The target, the tyrosine recombinase XerD from Phocaeicola plebeius, has this sequence: MKYVSFKLWTTEKYLYKDGYAIWLVVRKEGKRKAFSVGLYAYPHQWDENTELFVTDKRVSGLHPDRKHLNEWLTQKKAEIIRIMSKFEDEKIDWTINQFEDVFFNYSKKGES

The starting binder, a nanobody, has this sequence: QVQLVESGGGLVQAGGSLRLSCAASGRISRGGIRGWFRQAPGKERDIVAAIFGIGGMTYYADSVKGRFTISRDNAKNTVYLQMNSLKPEDTAVYYCNALEAYDPQADPWESWGQGTQVTVSS

The site centres on a target strand running through Ala34 and Ser36, to which all three binding loops make backbone hydrogen bonds. CDR1 also reaches the target's helical Glu100 and Asp101, CDR2 covers a hydrophobic patch around target Val37 and Trp72, and CDR3 meets target Trp9, Trp23 and Arg32.

Numbering is sequential along each chain and follows no antibody scheme. Every structure and binding outcome here is a computational prediction, with no assay behind it. Each design is made from, and compared with, the best binder so far, called the working design.

Under glycine 32 to glutamate, glycine 55 to arginine and proline 104 to lysine, predicted affinity goes down sharply. Originally, the Gly32 backbone bonds to target Ser36, Gly55 grazes target Trp72, and Pro104 rests on target Trp9 and Val25. The variant cannot be placed reliably, and any of the three new charged side chains could be responsible.

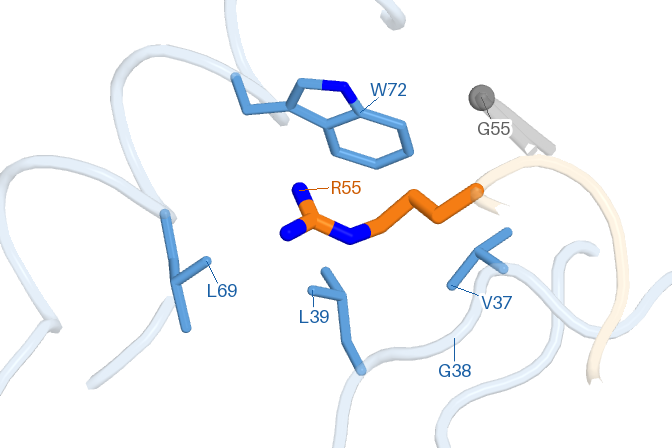
Glycine 55 to arginine near target Val37, Leu39 and Trp72, with the old side chain gray, the new one orange and target residues blue. Dashes in these pictures mark polar contacts in a single prediction; only those that persist from model to model count as bonds in the text.

With proline 108 to alanine, the binder is predicted to underperform the working design. This CDR3 position trades target Tyr14 for Trp9, and binder Gly31 loses its backbone bond to target Glu100. The proline ring may help shape the loop.

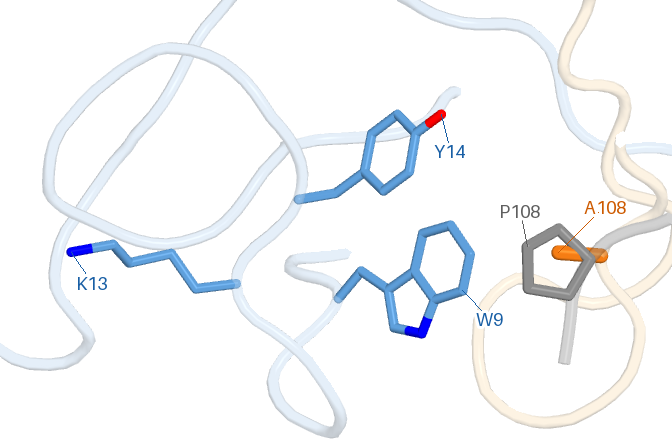
Proline 108 to alanine, with target Trp9, Lys13 and Tyr14.

Consider arginine 27 to proline, arginine 30 to serine and phenylalanine 52 to leucine. Predicted affinity is greatly lowered, and no dependable pose emerges. The substitutions remove Arg30's salt bridge to target Asp101 and the aromatic ring lying against target Gly38 and Tyr40, but their effects cannot be separated.

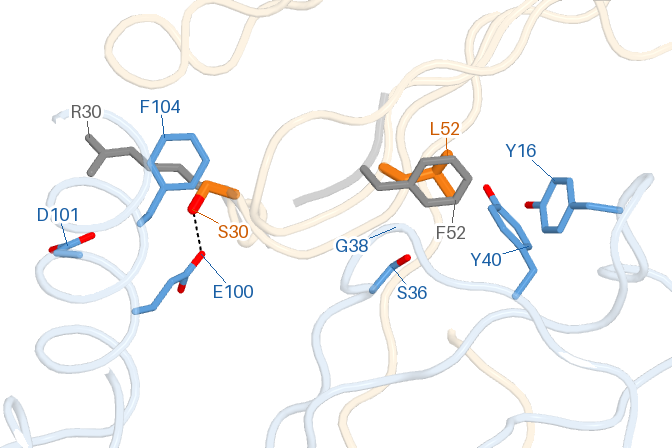
Phenylalanine 52 to leucine and arginine 30 to serine, with target Tyr40, Asp101 and Phe104.

Changing aspartate 103 to lysine makes the modelled interaction much weaker. Aspartate forms a salt bridge with target Arg32. Lysine would put two positive charges together, which probably explains why the binder finds no convincing placement.

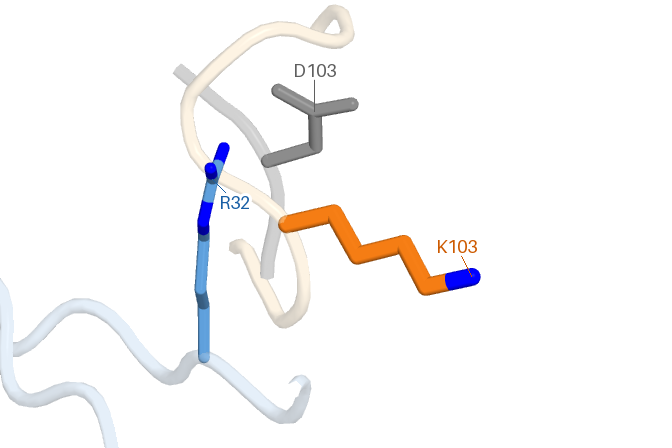
Aspartate 103 to lysine, with target Arg32.

In the alanine 50 to proline variant, the predicted interaction is greatly weakened. Ala50 has no steady target contact to lose, yet the pose becomes uncertain. Proline lacks a backbone amide hydrogen and may distort the base of CDR2.

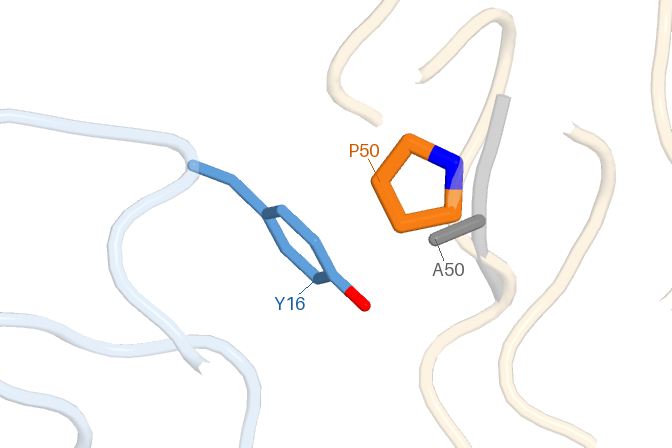
Alanine 50 to proline, overlaid on the earlier pose beside target Tyr16.

If the binder acquires leucine 99 to isoleucine, the complex is expected to be more stable. This CDR3 residue leaves target Tyr14 and only brushes target Trp23, so the contacts do not explain the gain. The variant becomes the working design.

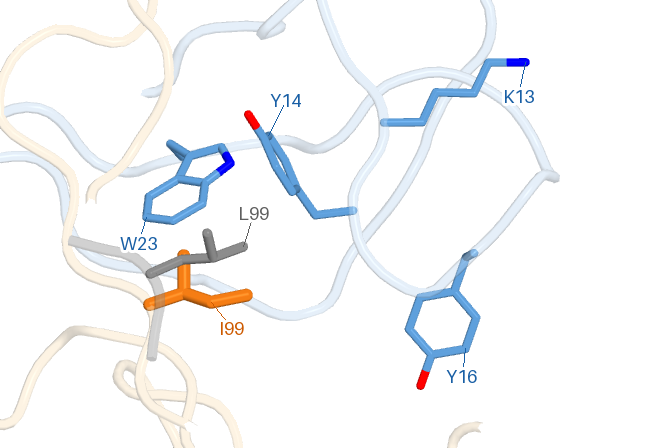
Leucine 99 to isoleucine, with target Tyr14, Tyr16 and Trp23.

Under serine 29 to glutamate, predicted affinity falls steeply. Serine hydrogen-bonds to target Glu100, whereas glutamate sets a like charge beside it. A new salt bridge to target Lys33 apparently fails to compensate.

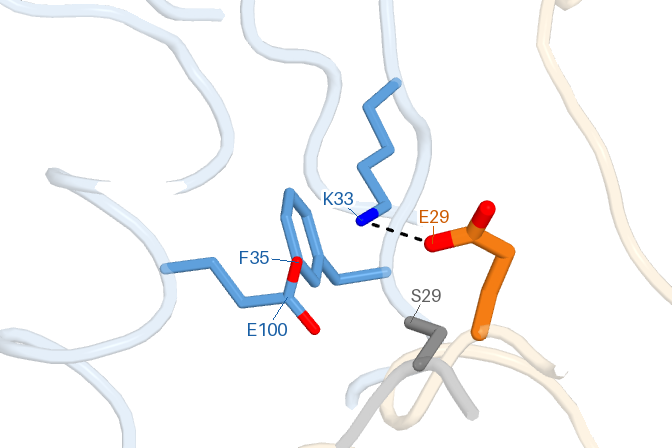
Serine 29 to glutamate, with target Lys33, Phe35 and Glu100.

With glycine 53 to alanine, glycine 55 to isoleucine and tyrosine 102 to aspartate, the binder is predicted to outperform the working design by a wide margin. Ala53 keeps the backbone bonds to target Ser36 and adds contact with target Phe104. Where Gly55 scarcely reached the surface, Ile55 lies against target Val37, Leu39 and Trp72 and bonds to the Val37 backbone. Position 102 moves from target Lys33 to Arg32, a plausible neighbour for an acid. Fuller coverage of the hydrophobic patch probably helps, although no single substitution can be credited. All three join Ile99 in the working design.

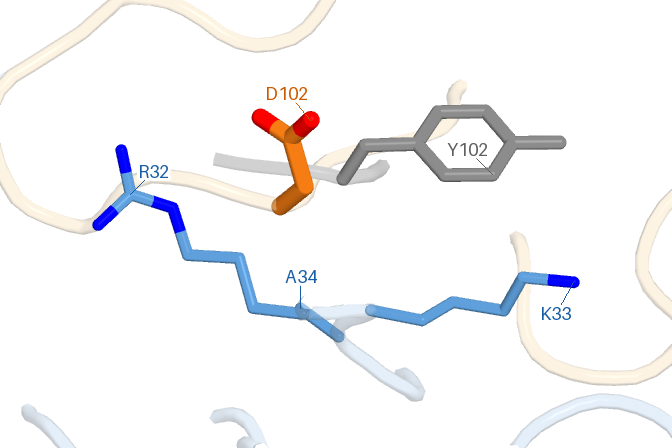
Tyrosine 102 to aspartate, with target Arg32, Lys33 and Ala34.

Consider isoleucine 54 to glycine, methionine 57 to phenylalanine and alanine 106 to serine. Computed affinity is much lower, with no reliable pose. Ile54 sits among target Leu24, Val37, Trp72, Phe103 and Phe104, so removing its side chain is a likely cause. The changes at Met57, beside target Tyr40, and Ala106, whose backbone bonds to target Trp9 and Thr11, may also contribute.

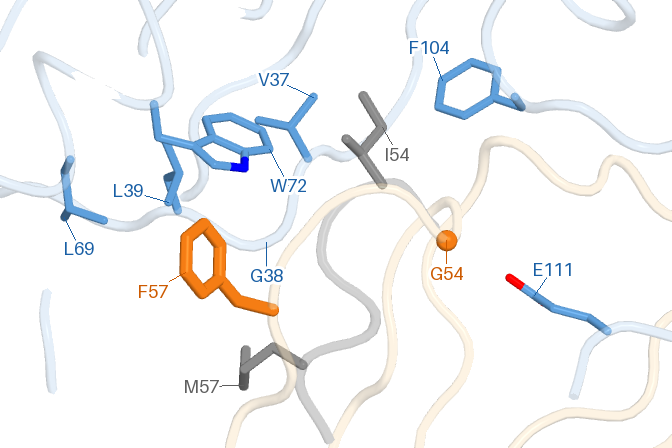
Isoleucine 54 to glycine and methionine 57 to phenylalanine, with target Val37, Trp72 and Phe104.

Changing arginine 27 to leucine makes the predicted interaction far weaker. In the working design, Arg27 touches target Asn97 and forms salt bridges with target Glu100 and Asp101. Leucine makes no lasting contact, suggesting that this acidic patch needs a positive partner.

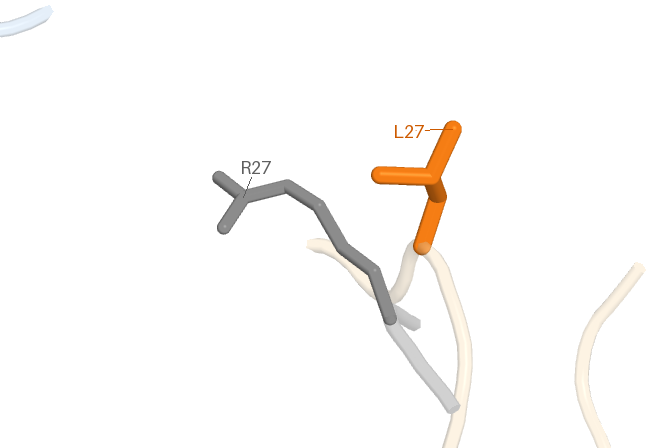
Arginine 27 to leucine, with the old binder overlaid on the new pose.

In the serine 29 to alanine variant, the modelled interaction is severely weakened. Serine's light contacts with target Lys33, Phe35 and Glu100 disappear, as does the backbone bond from binder Arg30 to target Glu100. The hydroxyl may help organize CDR1.

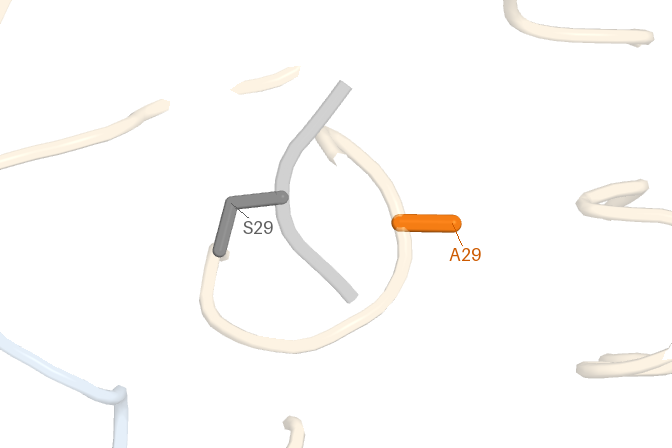
Serine 29 to alanine, with the old binder overlaid on the new pose.

If the binder acquires isoleucine 55 to glycine, methionine 57 to phenylalanine and alanine 101 to valine, the complex is expected to be less stable. Position 55 loses its packing and backbone bond, though Phe57 takes up target Leu39 and Trp72. Val101 keeps target Trp23 but loses target Trp9 and the backbone bond to target Ala34. Either set of losses could matter.

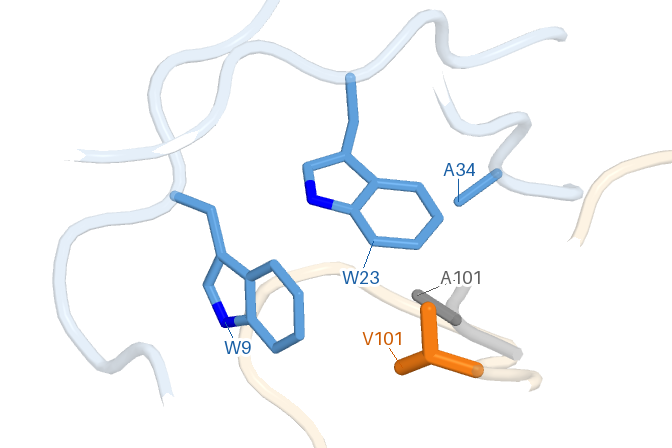
Alanine 101 to valine, with target Trp9, Trp23 and Ala34.

Under glycine 31 to leucine, predicted affinity drops sharply. Leucine retains the backbone bonds to target Ser36 and adds contact with target Lys33 and Phe35, but the pose shifts and binder Arg27 loses its salt bridge to target Glu100. The extra bulk seems to fit only by moving the binder.

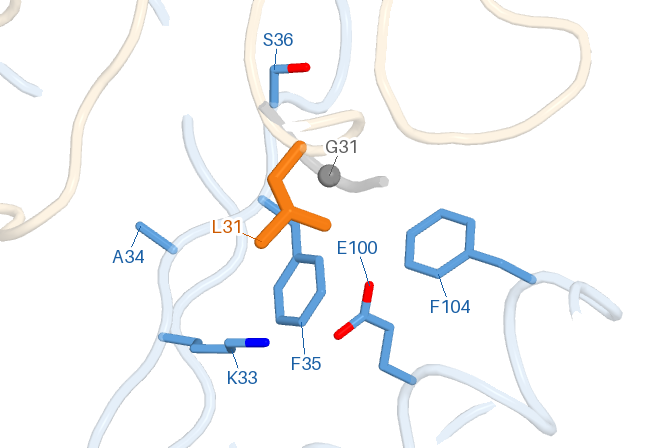
Glycine 31 to leucine, with target Lys33, Phe35 and Ser36.

With serine 29 to proline, the binder is predicted to underperform the working design. Proline makes no steady contact, and binder Arg27 loses its salt bridges to target Glu100 and Asp101. This again suggests that serine supports its neighbours in the loop.

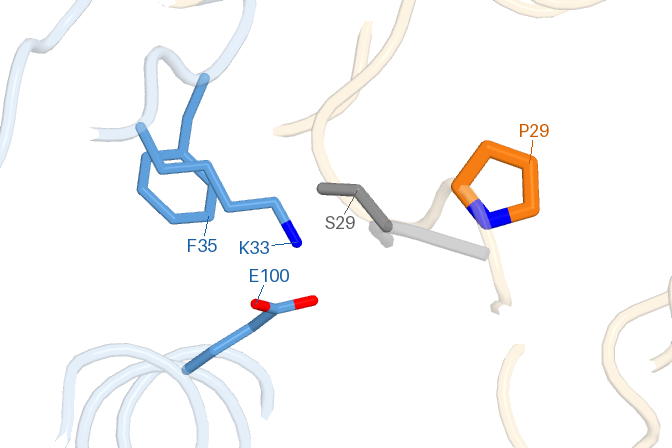
Serine 29 to proline, with target Lys33, Phe35 and Glu100.

Consider isoleucine 33 to phenylalanine. Predicted affinity is greatly lowered. Isoleucine nestles among target Leu15, Trp23 and Ser36, while the variant has no trustworthy pose. The larger, rigid ring may not fit that space.

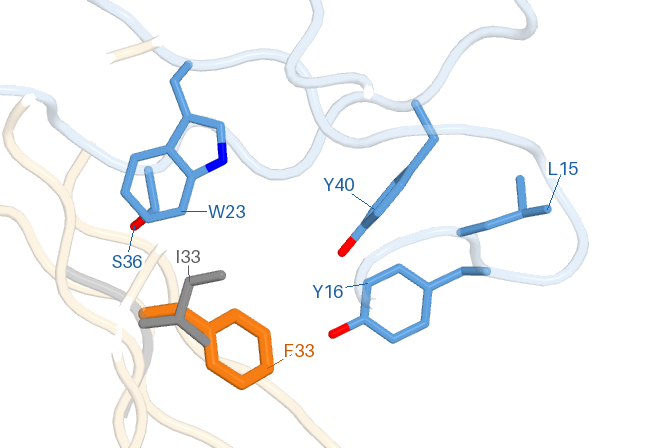
Isoleucine 33 to phenylalanine, with target Leu15, Trp23 and Ser36.

Changing proline 108 to leucine makes the computed interaction much weaker. Leucine keeps proline's contacts with target Trp9 and Glu12 and adds Trp23, yet binder Arg27 loses its salt bridges. Since alanine also fares poorly here, proline's backbone constraint probably matters more than added surface.

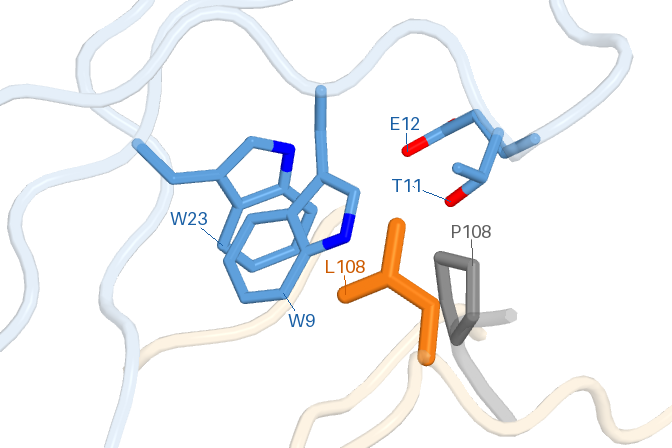
Proline 108 to leucine, with target Trp9, Glu12 and Trp23.

In the proline 104 to histidine variant, the predicted interaction is weakened. Contact with target Trp9 is lost and the binder shifts. Proline rings often stack well against tryptophan, an arrangement histidine apparently does not reproduce here.

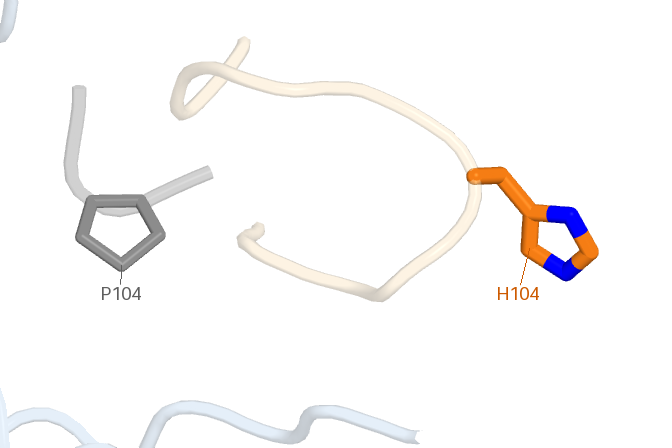
Proline 104 to histidine, with the old binder overlaid on the new pose.

If the binder acquires isoleucine 99 to leucine, alanine 101 to methionine and aspartate 107 to serine, the complex is expected to be far less stable. Position 99 exchanges target Tyr16 for Tyr14 and Trp23, Met101 retains alanine's contacts, and Ser107 loses a light touch on target Thr11 and Glu12. Undoing the earlier gain at position 99 may contribute, but these contacts do not explain so large a fall.

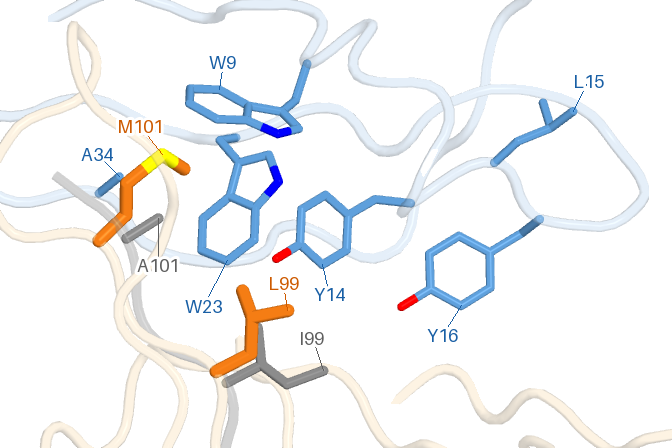
Alanine 101 to methionine and isoleucine 99 to leucine, with target Trp9, Tyr14, Tyr16 and Trp23.

Under isoleucine 55 to valine, predicted affinity goes down steeply. The pose shifts, and the residue leaves target Val37, Leu39 and Trp72 for target Ser107, Lys108 and Glu111, giving up its backbone bond. Valine is only one carbon smaller, so the hydrophobic patch appears to need isoleucine's full reach.

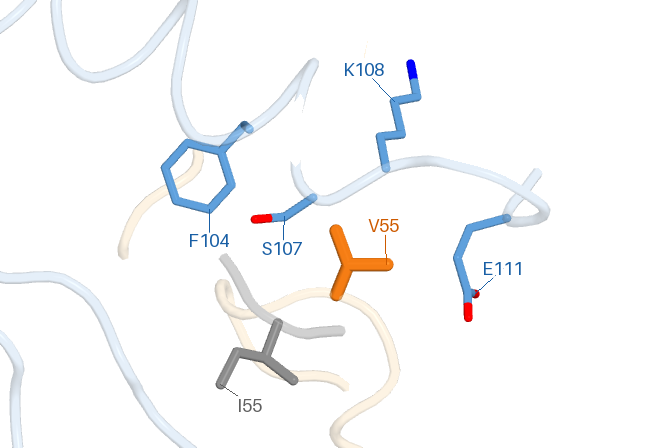
Isoleucine 55 to valine, with the old binder overlaid on the new pose near target Ser107, Lys108 and Glu111.

The best design carries glycine 53 to alanine, glycine 55 to isoleucine, leucine 99 to isoleucine and tyrosine 102 to aspartate. Its interface is modelled with confidence, and it is predicted to bind far better than the starting binder.

Its sequence is: QVQLVESGGGLVQAGGSLRLSCAASGRISRGGIRGWFRQAPGKERDIVAAIFAIIGMTYYADSVKGRFTISRDNAKNTVYLQMNSLKPEDTAVYYCNAIEADDPQADPWESWGQGTQVTVSS

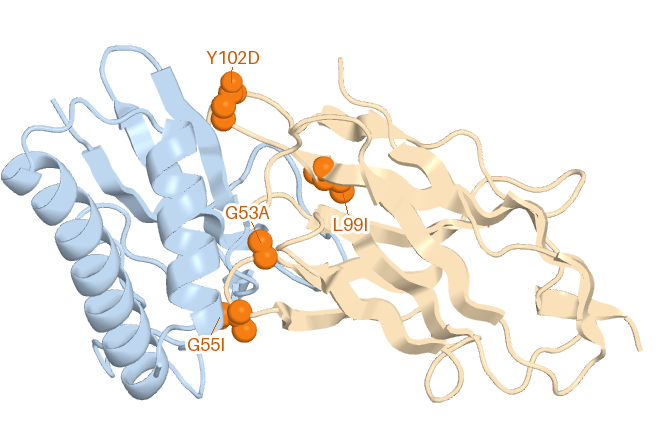
The final complex, with the target pale blue, the binder pale orange and the substituted side chains as orange spheres.

The predictions favor a binder that pairs its backbone with target Ala34, Ser36 and Val37 and surrounds those bonds with closely fitting nonpolar side chains. On the binder, this means small residues at 31, 32, 53 and 101, isoleucines at 54 and 55 against the target's Trp72 patch, and Ile33 beside target Trp23. Binder Phe52 and Ile99 both meet target Tyr16. Complementary charges flank this core: binder Arg27 and Arg30 face target Glu100 and Asp101, while binder Asp102 and Asp103 face target Arg32. Binder Ser29, Pro104 and Pro108 are best retained, probably in part for loop shape.

The predictions disfavor removing or reversing the salt-bridging charges, adding bulk at binder positions 31 or 33, shortening Ile55, and placing proline at 50. A larger side chain that gains local contacts can still lower predicted affinity when contacts elsewhere are lost.